Redesigning a minibinder against a HIRAN domain-containing protein

The surface covered by this 64-residue minibinder combined an exposed strand edge, a helix and nearby loops on a HIRAN domain-containing protein from Planctomycetota. All structures and changes in binding described here were computed from predicted interfaces, not measured.

Target sequence: MKFLQRLLSKPAPPRVLAIRLFGPGNFDIEVSPLSTKSLDAFWKATSNEWTRKDEERHLYQRQSDAALVSDTEHRLPNAIRVEIAGKTIGHLSHNDALRLHRRICELGYDRIHSICLANLVGRPGFWDVTLDFNPNLADTKPASSEAGS

Starting binder: SDEVEILKSYPDIELADGTRVPALTFFRWQGRLLGVIVRYDDDGFLIITVRTFASEAEQERFVQ

Backbone model:
């Protein structure tokens, strides 16, 4: 059966925007209950006796790299998951994901796997995550300016 | 494992209350290479940033 051999013949790969994105921007991420434990572990691993108390109210703060990743297995189209330290912590809102997806498509990309700054504020069990990147992608090169255009 | 493996620490930075902490610590956690960076921004605010590194070579380049 030559059908399997055709499945091994790959079409042209999707064009993936894979860069570091910079602010300013402010995107609140709804952290799933399952993801809260991952953020607790992340905070614990990145904190020790040398990390100072950050707030009068005993709230903790961290900045972290976060990955914005096109989630092709999500129920909603064009979903974008958010990962910290390799763990999915949530998704962009549907509207923010559609806006970002539209913008990368205008630049000639099919998907995103990019890094931005995330601000984590809270305490174990209670984390607010906010992403800091400019969704306009004004300084991003169009995909047509790369090889294969 | 939950274990943190400290790979390298860099000389201390002094905080406003006199506490001293390493300005940069590279470590491994859950199979990932991480760095904790402690610095003051231009306005004098303390910033604590965690970066993920793809390799130890990237960590070495970061400090060059």
């Amino acid at each position: 059966m030559k059908f399997l051999q055709r499945l091994l013949s790959k079409p042209a790969p999707p064009r993936v925007l894979a860069i570091r994105l910079f602010g300013p921007g402010n995107f609140d991420i709804e952290v799933s209950p399952l993801s809260t434990k991952s953020l607790d572990a992340f905070w614990k691993a990145t904190s020790n006796e040398w990390t100072r108390k950050d707030e009068e109210r005993h709230l903790y703060q961290r900045q972290s790299d976060a990955a914005l990743v096109s989630d092709t297995e999500h129920r909603l189209p064009n979903a974008i998951r958010v990962e910290i330290a390799g763990k999915t912590i949530g998704h962009l809102s549907h509207n923010d994901a559609l806006r970002l997806h539209r913008r990368i498509c205008e630049l000639g990309y099919d998907r995103i796997h990019s890094i931005c700054l995330a601000n984590l504020v809270g305490r174990p069990g209670f984390w607010d995550v906010t992403l800091d990147f400019n969704p306009n992608l004004a300084d991003t090169k169009p995909a047509s300016s790369e090889a294969g255009s | 494992s939950d274990e943190v493996e400290i790979l390298k620490s860099y000389p201390d930075i002094e905080l406003a209350d006199g506490t001293r902490v390493p300005a940069l610590t590279f470590f491994r956690w859950q199979g990932r290479l991480l760095g904790v960076i402690v610095r003051y921004d231009d306005d004098g605010f303390l910033i604590i940033t965690v970066r993920t590194f793809a390799s130890e070579a990237e960590q070495e380049r970061f400090v060059q």

Each round edited the working design, meaning the best binder so far, and edits were carried forward only if they improved on it.

Round 1 tried D17E+V50W+T52G. Binder V50 lay against target F42, T46 and R62 and paired its backbone with Q63 and D65; binder T52 also bonded to D65, while D17 had no steady partner. Computed binding went down sharply, and no reliable complex emerged. Tryptophan may have crowded the site, or glycine loosened the strand.

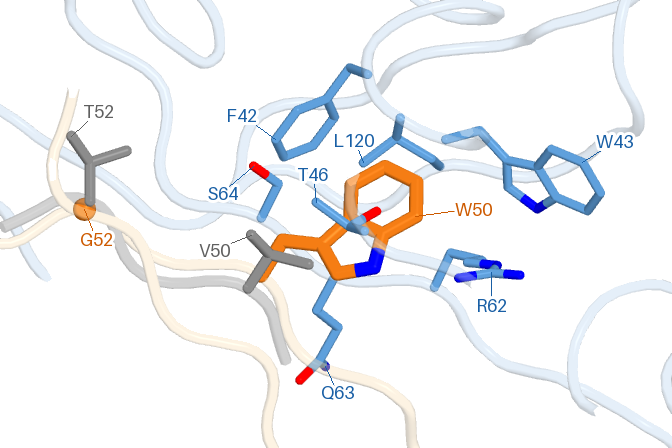
V50W+T52G near target F42, T46 and R62, with old side chains gray, new ones orange and target residues blue. The close-ups each come from a single predicted structure, whose polar contacts are dashed; a bond that most other predictions lack is treated as absent in the text.

In round 2, F27L+W29S replaced aromatics on the target helix, where F27 met T46 and W29 covered A41, F42 and A45. Computed binding fell steeply. The binder could not be placed with confidence, perhaps because smaller side chains covered too little of the helix.

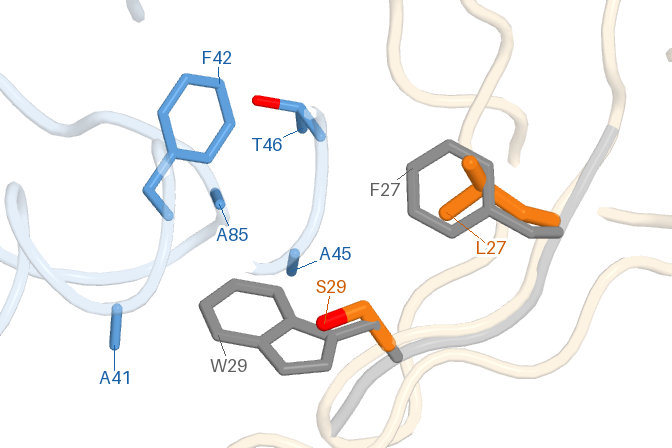
F27L+W29S overlaid on the earlier pose, by target A41, F42, A45 and T46.

P22M+T49N followed in round 3. P22 rested on target W50, and T49 hydrogen-bonded to target Q63. The result was a large drop in computed binding, with no dependable pose. Asparagine suits strands less than threonine does, though either edit could have been responsible.

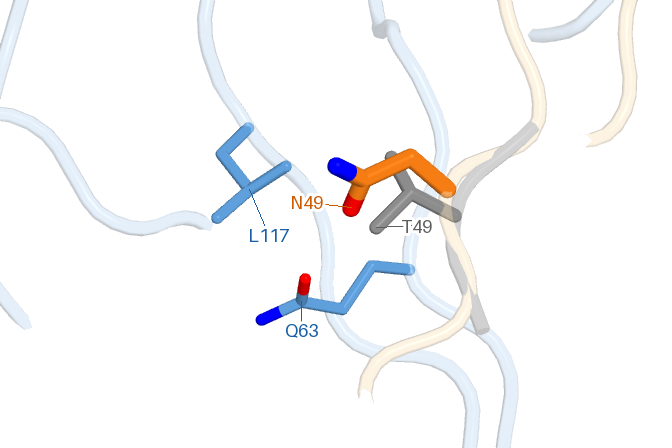
T49N overlaid on the earlier pose, by target Q63 and L117.

Round 4 combined F27Y+W29L+T52H, altering both aromatics on the target helix and a backbone partner of target D65. Computed binding went far down. No convincing complex remained to inspect, but losing the broad tryptophan ring was one plausible cause.

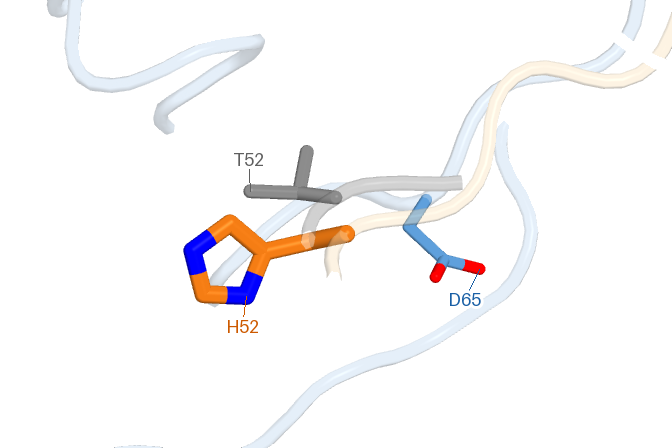
T52H beside target D65.

Round 5 introduced L15V+T19I+L34E. Of the old residues, only L34 reached the target, grazing T46. Computed binding dropped heavily and the placement became uncertain. A charge near the interface, or a disturbed binder fold, might explain this.

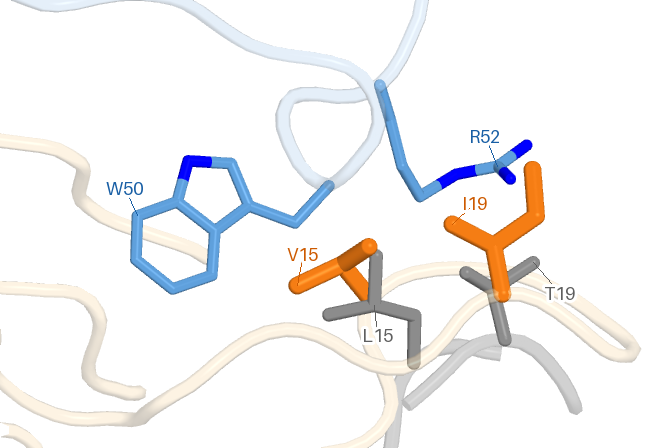
L15V+T19I overlaid on the earlier pose, near target W50 and R52.

In round 6, S9F+T25F changed two residues without lasting target contacts. Computed binding went down by a wide margin, leaving no trustworthy pose. The contacts offered no explanation.

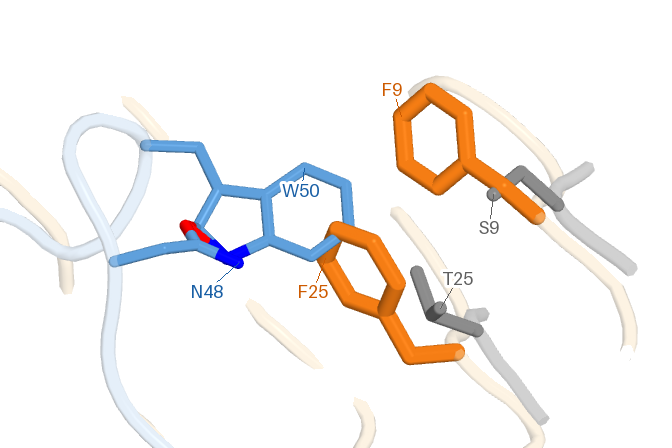
S9F+T25F overlaid on the earlier pose, near target N48 and W50.

Round 7 applied Q30D+L34F to the still unchanged starting binder, whose Q30 brushed target K87 and L34 target T46. Computed binding went up sharply, and this became the working design. D30 stayed marginal, but F34 settled against target A85, and binder R51 gained a salt bridge to target D65 and contact with target R20. The larger ring probably filled a gap, although the edits were not tested separately.

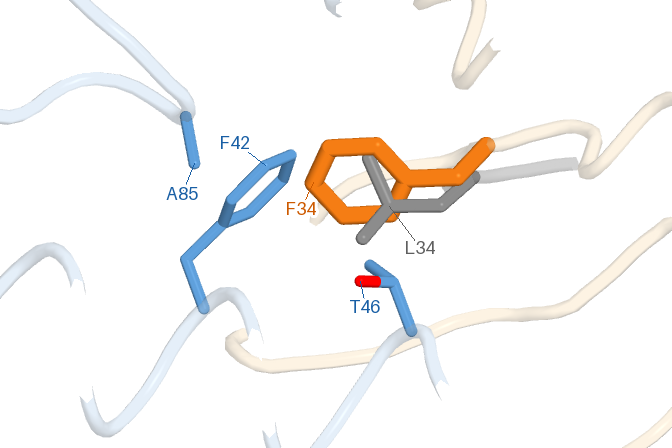
L34F among target F42, T46 and A85.

Round 8 tested R32Q+V36N+L46H. R32 touched target A85 and bonded to its backbone, V36 skimmed target T46, and L46 skimmed target D54 and Q61. Computed binding rose, so all three edits were kept. Q32 preserved the backbone bond, N36 bonded to the backbone of target T46, and H46 bonded to target D54 and the W50 backbone. Binder D30 also formed a salt bridge with target K87. Polar side chains seemed to suit places where hydrophobic ones had made little contact.

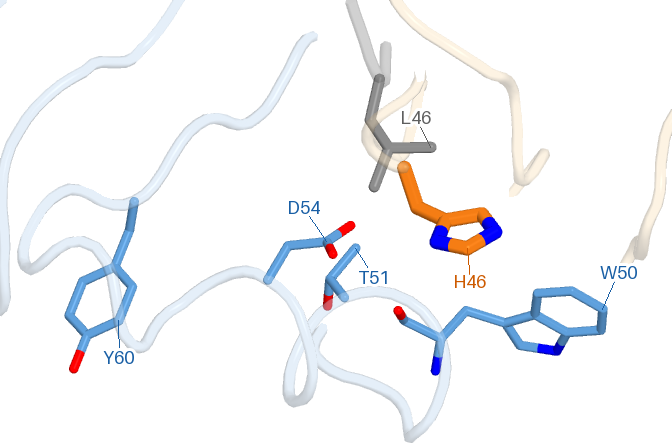
L46H near target W50, T51 and D54.

Round 9 brought A23S+W29F+R39A. A23 lay against target W50, W29 spanned the target helix, and R39 hydrogen-bonded to target Q63. A steep fall in computed binding followed. S23 hardly reached target W50, F29 held only target A45, and A39 made no steady contact. Reduced helix coverage and the missing hydrogen bond were plausible causes, though neither was isolated.

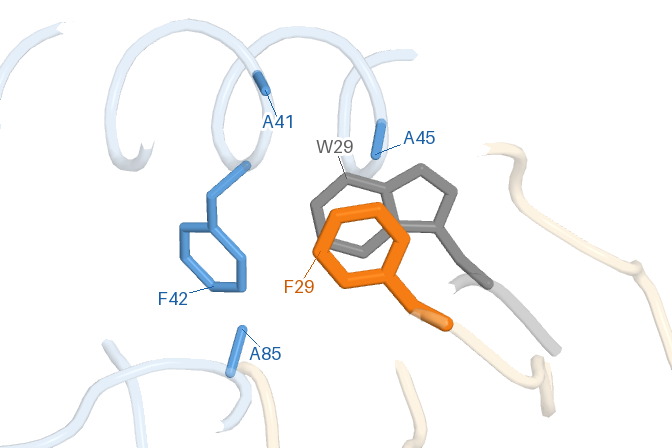
W29F facing target A41, F42 and A45.

In round 10, F34L+I48Y changed the ring on target A85 and an isoleucine that touched target T51 and R62 while pairing with Q63. Computed binding went down. Y48 kept the pairing and bonded to the backbone of target E49, but L34 lost contact, and binder Q32 and H46 each lost a bond to the target backbone. Those losses apparently outweighed the gain.

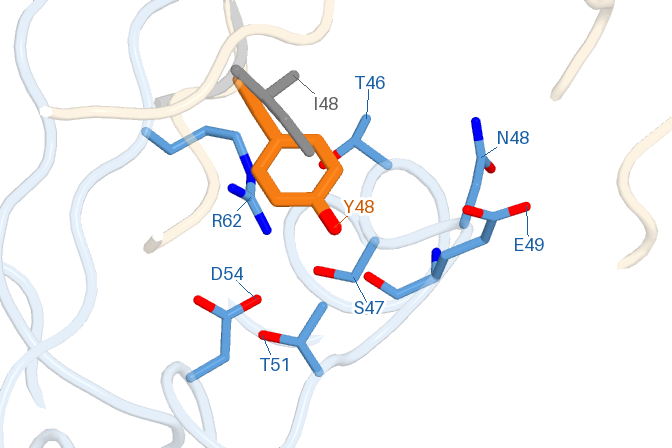
I48Y near target E49, T51 and R62.

Round 11 made the single edit R51E. The arginine formed a salt bridge with target D65, while lying against the similarly charged target R20. Computed binding plunged. The binder adopted a different pose in which E51 had no steady partner, suggesting that complementing D65 mattered more than relieving repulsion from R20.

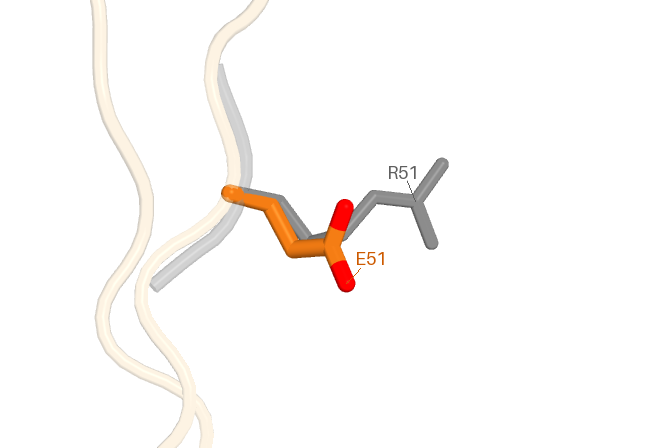
R51E, with the old binder overlaid on the new pose and no target residue near enough to draw.

Round 12 took A23S alone, at the alanine resting on target W50. Computed binding went up, and the serine joined the working design. S23 hydrogen-bonded to target E49, as did binder T25. Binder N36 reached target N48, and binder H46 switched from the backbone of target W50 to that of E49. This polar network seemed to outweigh losses that included the salt bridge to target K87. It also pointed to W29F, R39A or both as the trouble in round 9.

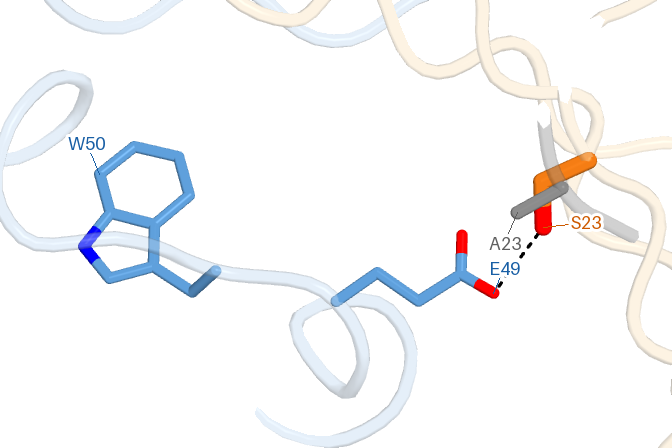
A23S beside target E49 and W50.

With F34D, round 13 exchanged the ring on target A85 for a short acid. Computed binding went down greatly, and no reliable placement was found. As the glutamate in round 5 had hinted, this spot probably disfavored negative charge.

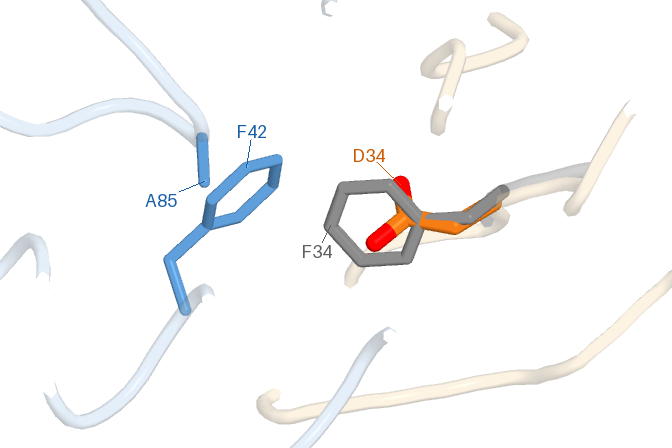
F34D overlaid on the earlier pose, by target F42 and A85.

Round 14 examined T49F, where threonine touched and hydrogen-bonded to target Q63. The loss in computed binding was large. F49 spread over target Q63, S64 and L117, but the hydrogen bond vanished, binder V50 lost some packing, and binder R51 lost its salt bridge. The bulky ring likely gained contact at its neighbors' expense.

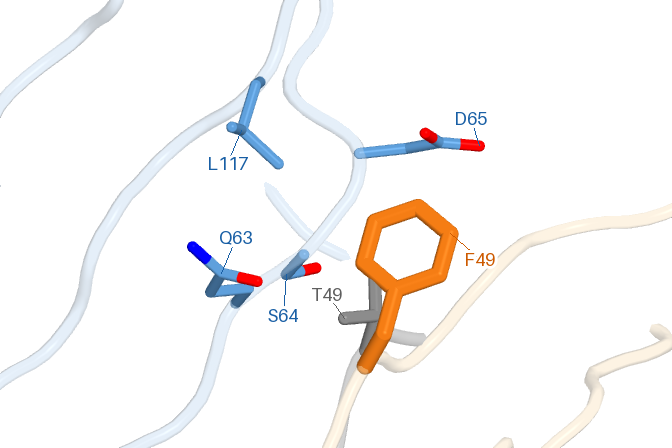
T49F among target Q63, S64, D65 and L117.

Round 15 tried F34Y+F45R+H46P. F34 met target A85, F45 lay across target K53, D54 and R57, and H46 bonded to target E49 and D54. Computed binding declined. In a shifted pose, Y34 only grazed A85, R45 moved to target H58, and P46 lacked histidine's hydrogen bonds, though its backbone bonded to target Q61. Any of the three could have contributed.

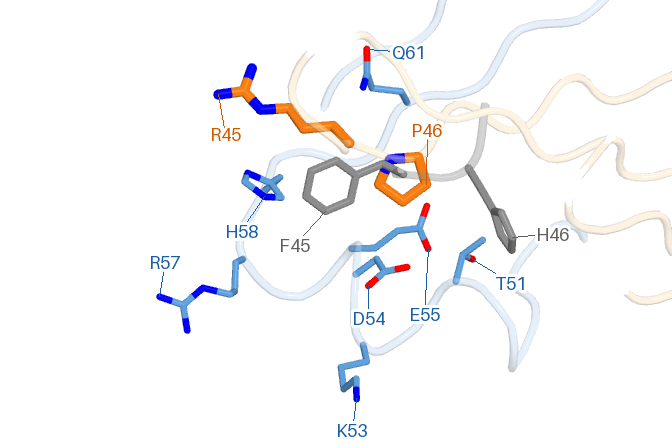
F45R+H46P near target K53, D54, R57 and H58.

In round 16, V50A shortened a side chain nestled among target F42, T46, R62 and S64. This sent computed binding down. Alanine kept the backbone pairing and helix contacts but no longer reached R62 or S64, and several polar links elsewhere disappeared. Valine probably filled the space between helix and strand better.

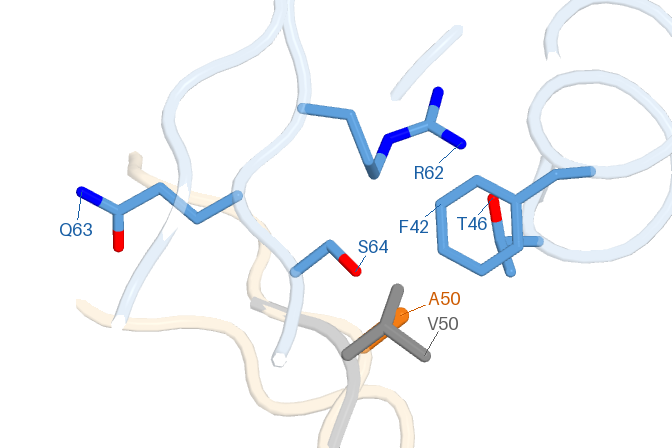
V50A among target F42, T46, R62 and S64.

Round 17 paired R20P+H46L. The binder's R20 had no stable target contact, whereas H46 bonded to target D54 and the E49 backbone. Computed binding went down. L46 still touched both residues and kept its backbone bond to D54, but could form no side-chain hydrogen bonds. That was the likely cost, although proline may also have strained its strand.

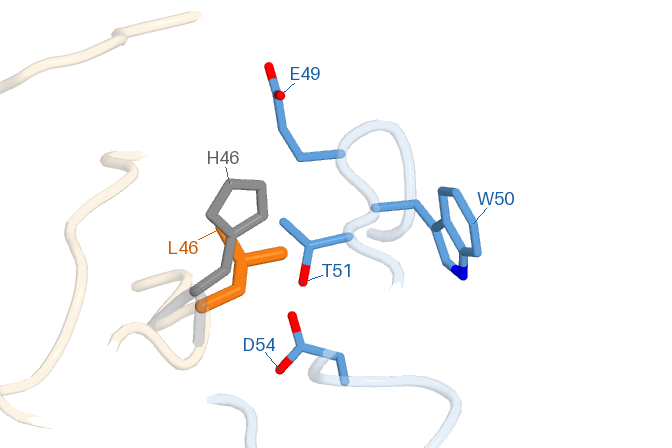
H46L near target E49, T51 and D54.

The best design overall came from round 12 and carried A23S+Q30D+R32Q+L34F+V36N+L46H. Its computed binding was far above that of the start, and its interface was predicted with confidence.

Final binder: SDEVEILKSYPDIELADGTRVPSLTFFRWDGQLFGNIVRYDDDGFHIITVRTFASEAEQERFVQ

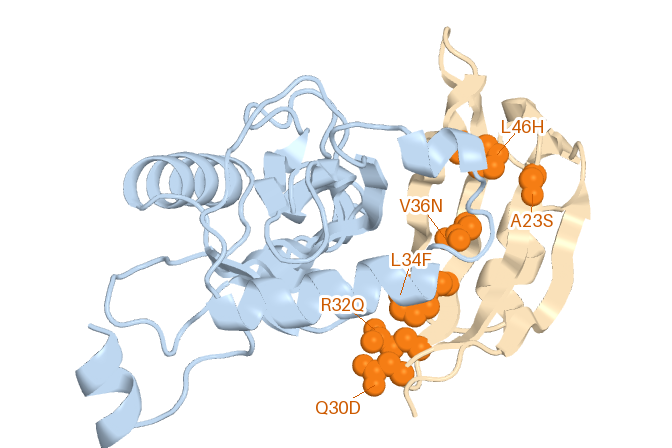
The final complex, with the target pale blue, the binder pale orange and side chains changed from the start as orange spheres.

Against this target, the predictions favored a binder strand, residues 48 to 52, paired with the target edge at Q63 and D65. Along that strand they preferred a compact hydrogen-bonding threonine at 49, a valine-sized hydrophobe at 50, and arginine at 51 to meet target D65. They also favored aromatic cover, with binder F27 and W29 on the target helix and F34 on target A85, though much of that evidence came from combined edits. Around target N48, E49 and D54, the preference was for hydrogen-bonding side chains such as binder S23, T25, N36 and H46.

The predictions argued against acids at binder positions 34 and 51, a bulky ring at 49, a smaller side chain at 50 and, less certainly, shrinking W29 or removing the polar side chain at 46. New contacts were of little predicted value when they cost the packing and charge pairing along the central strand.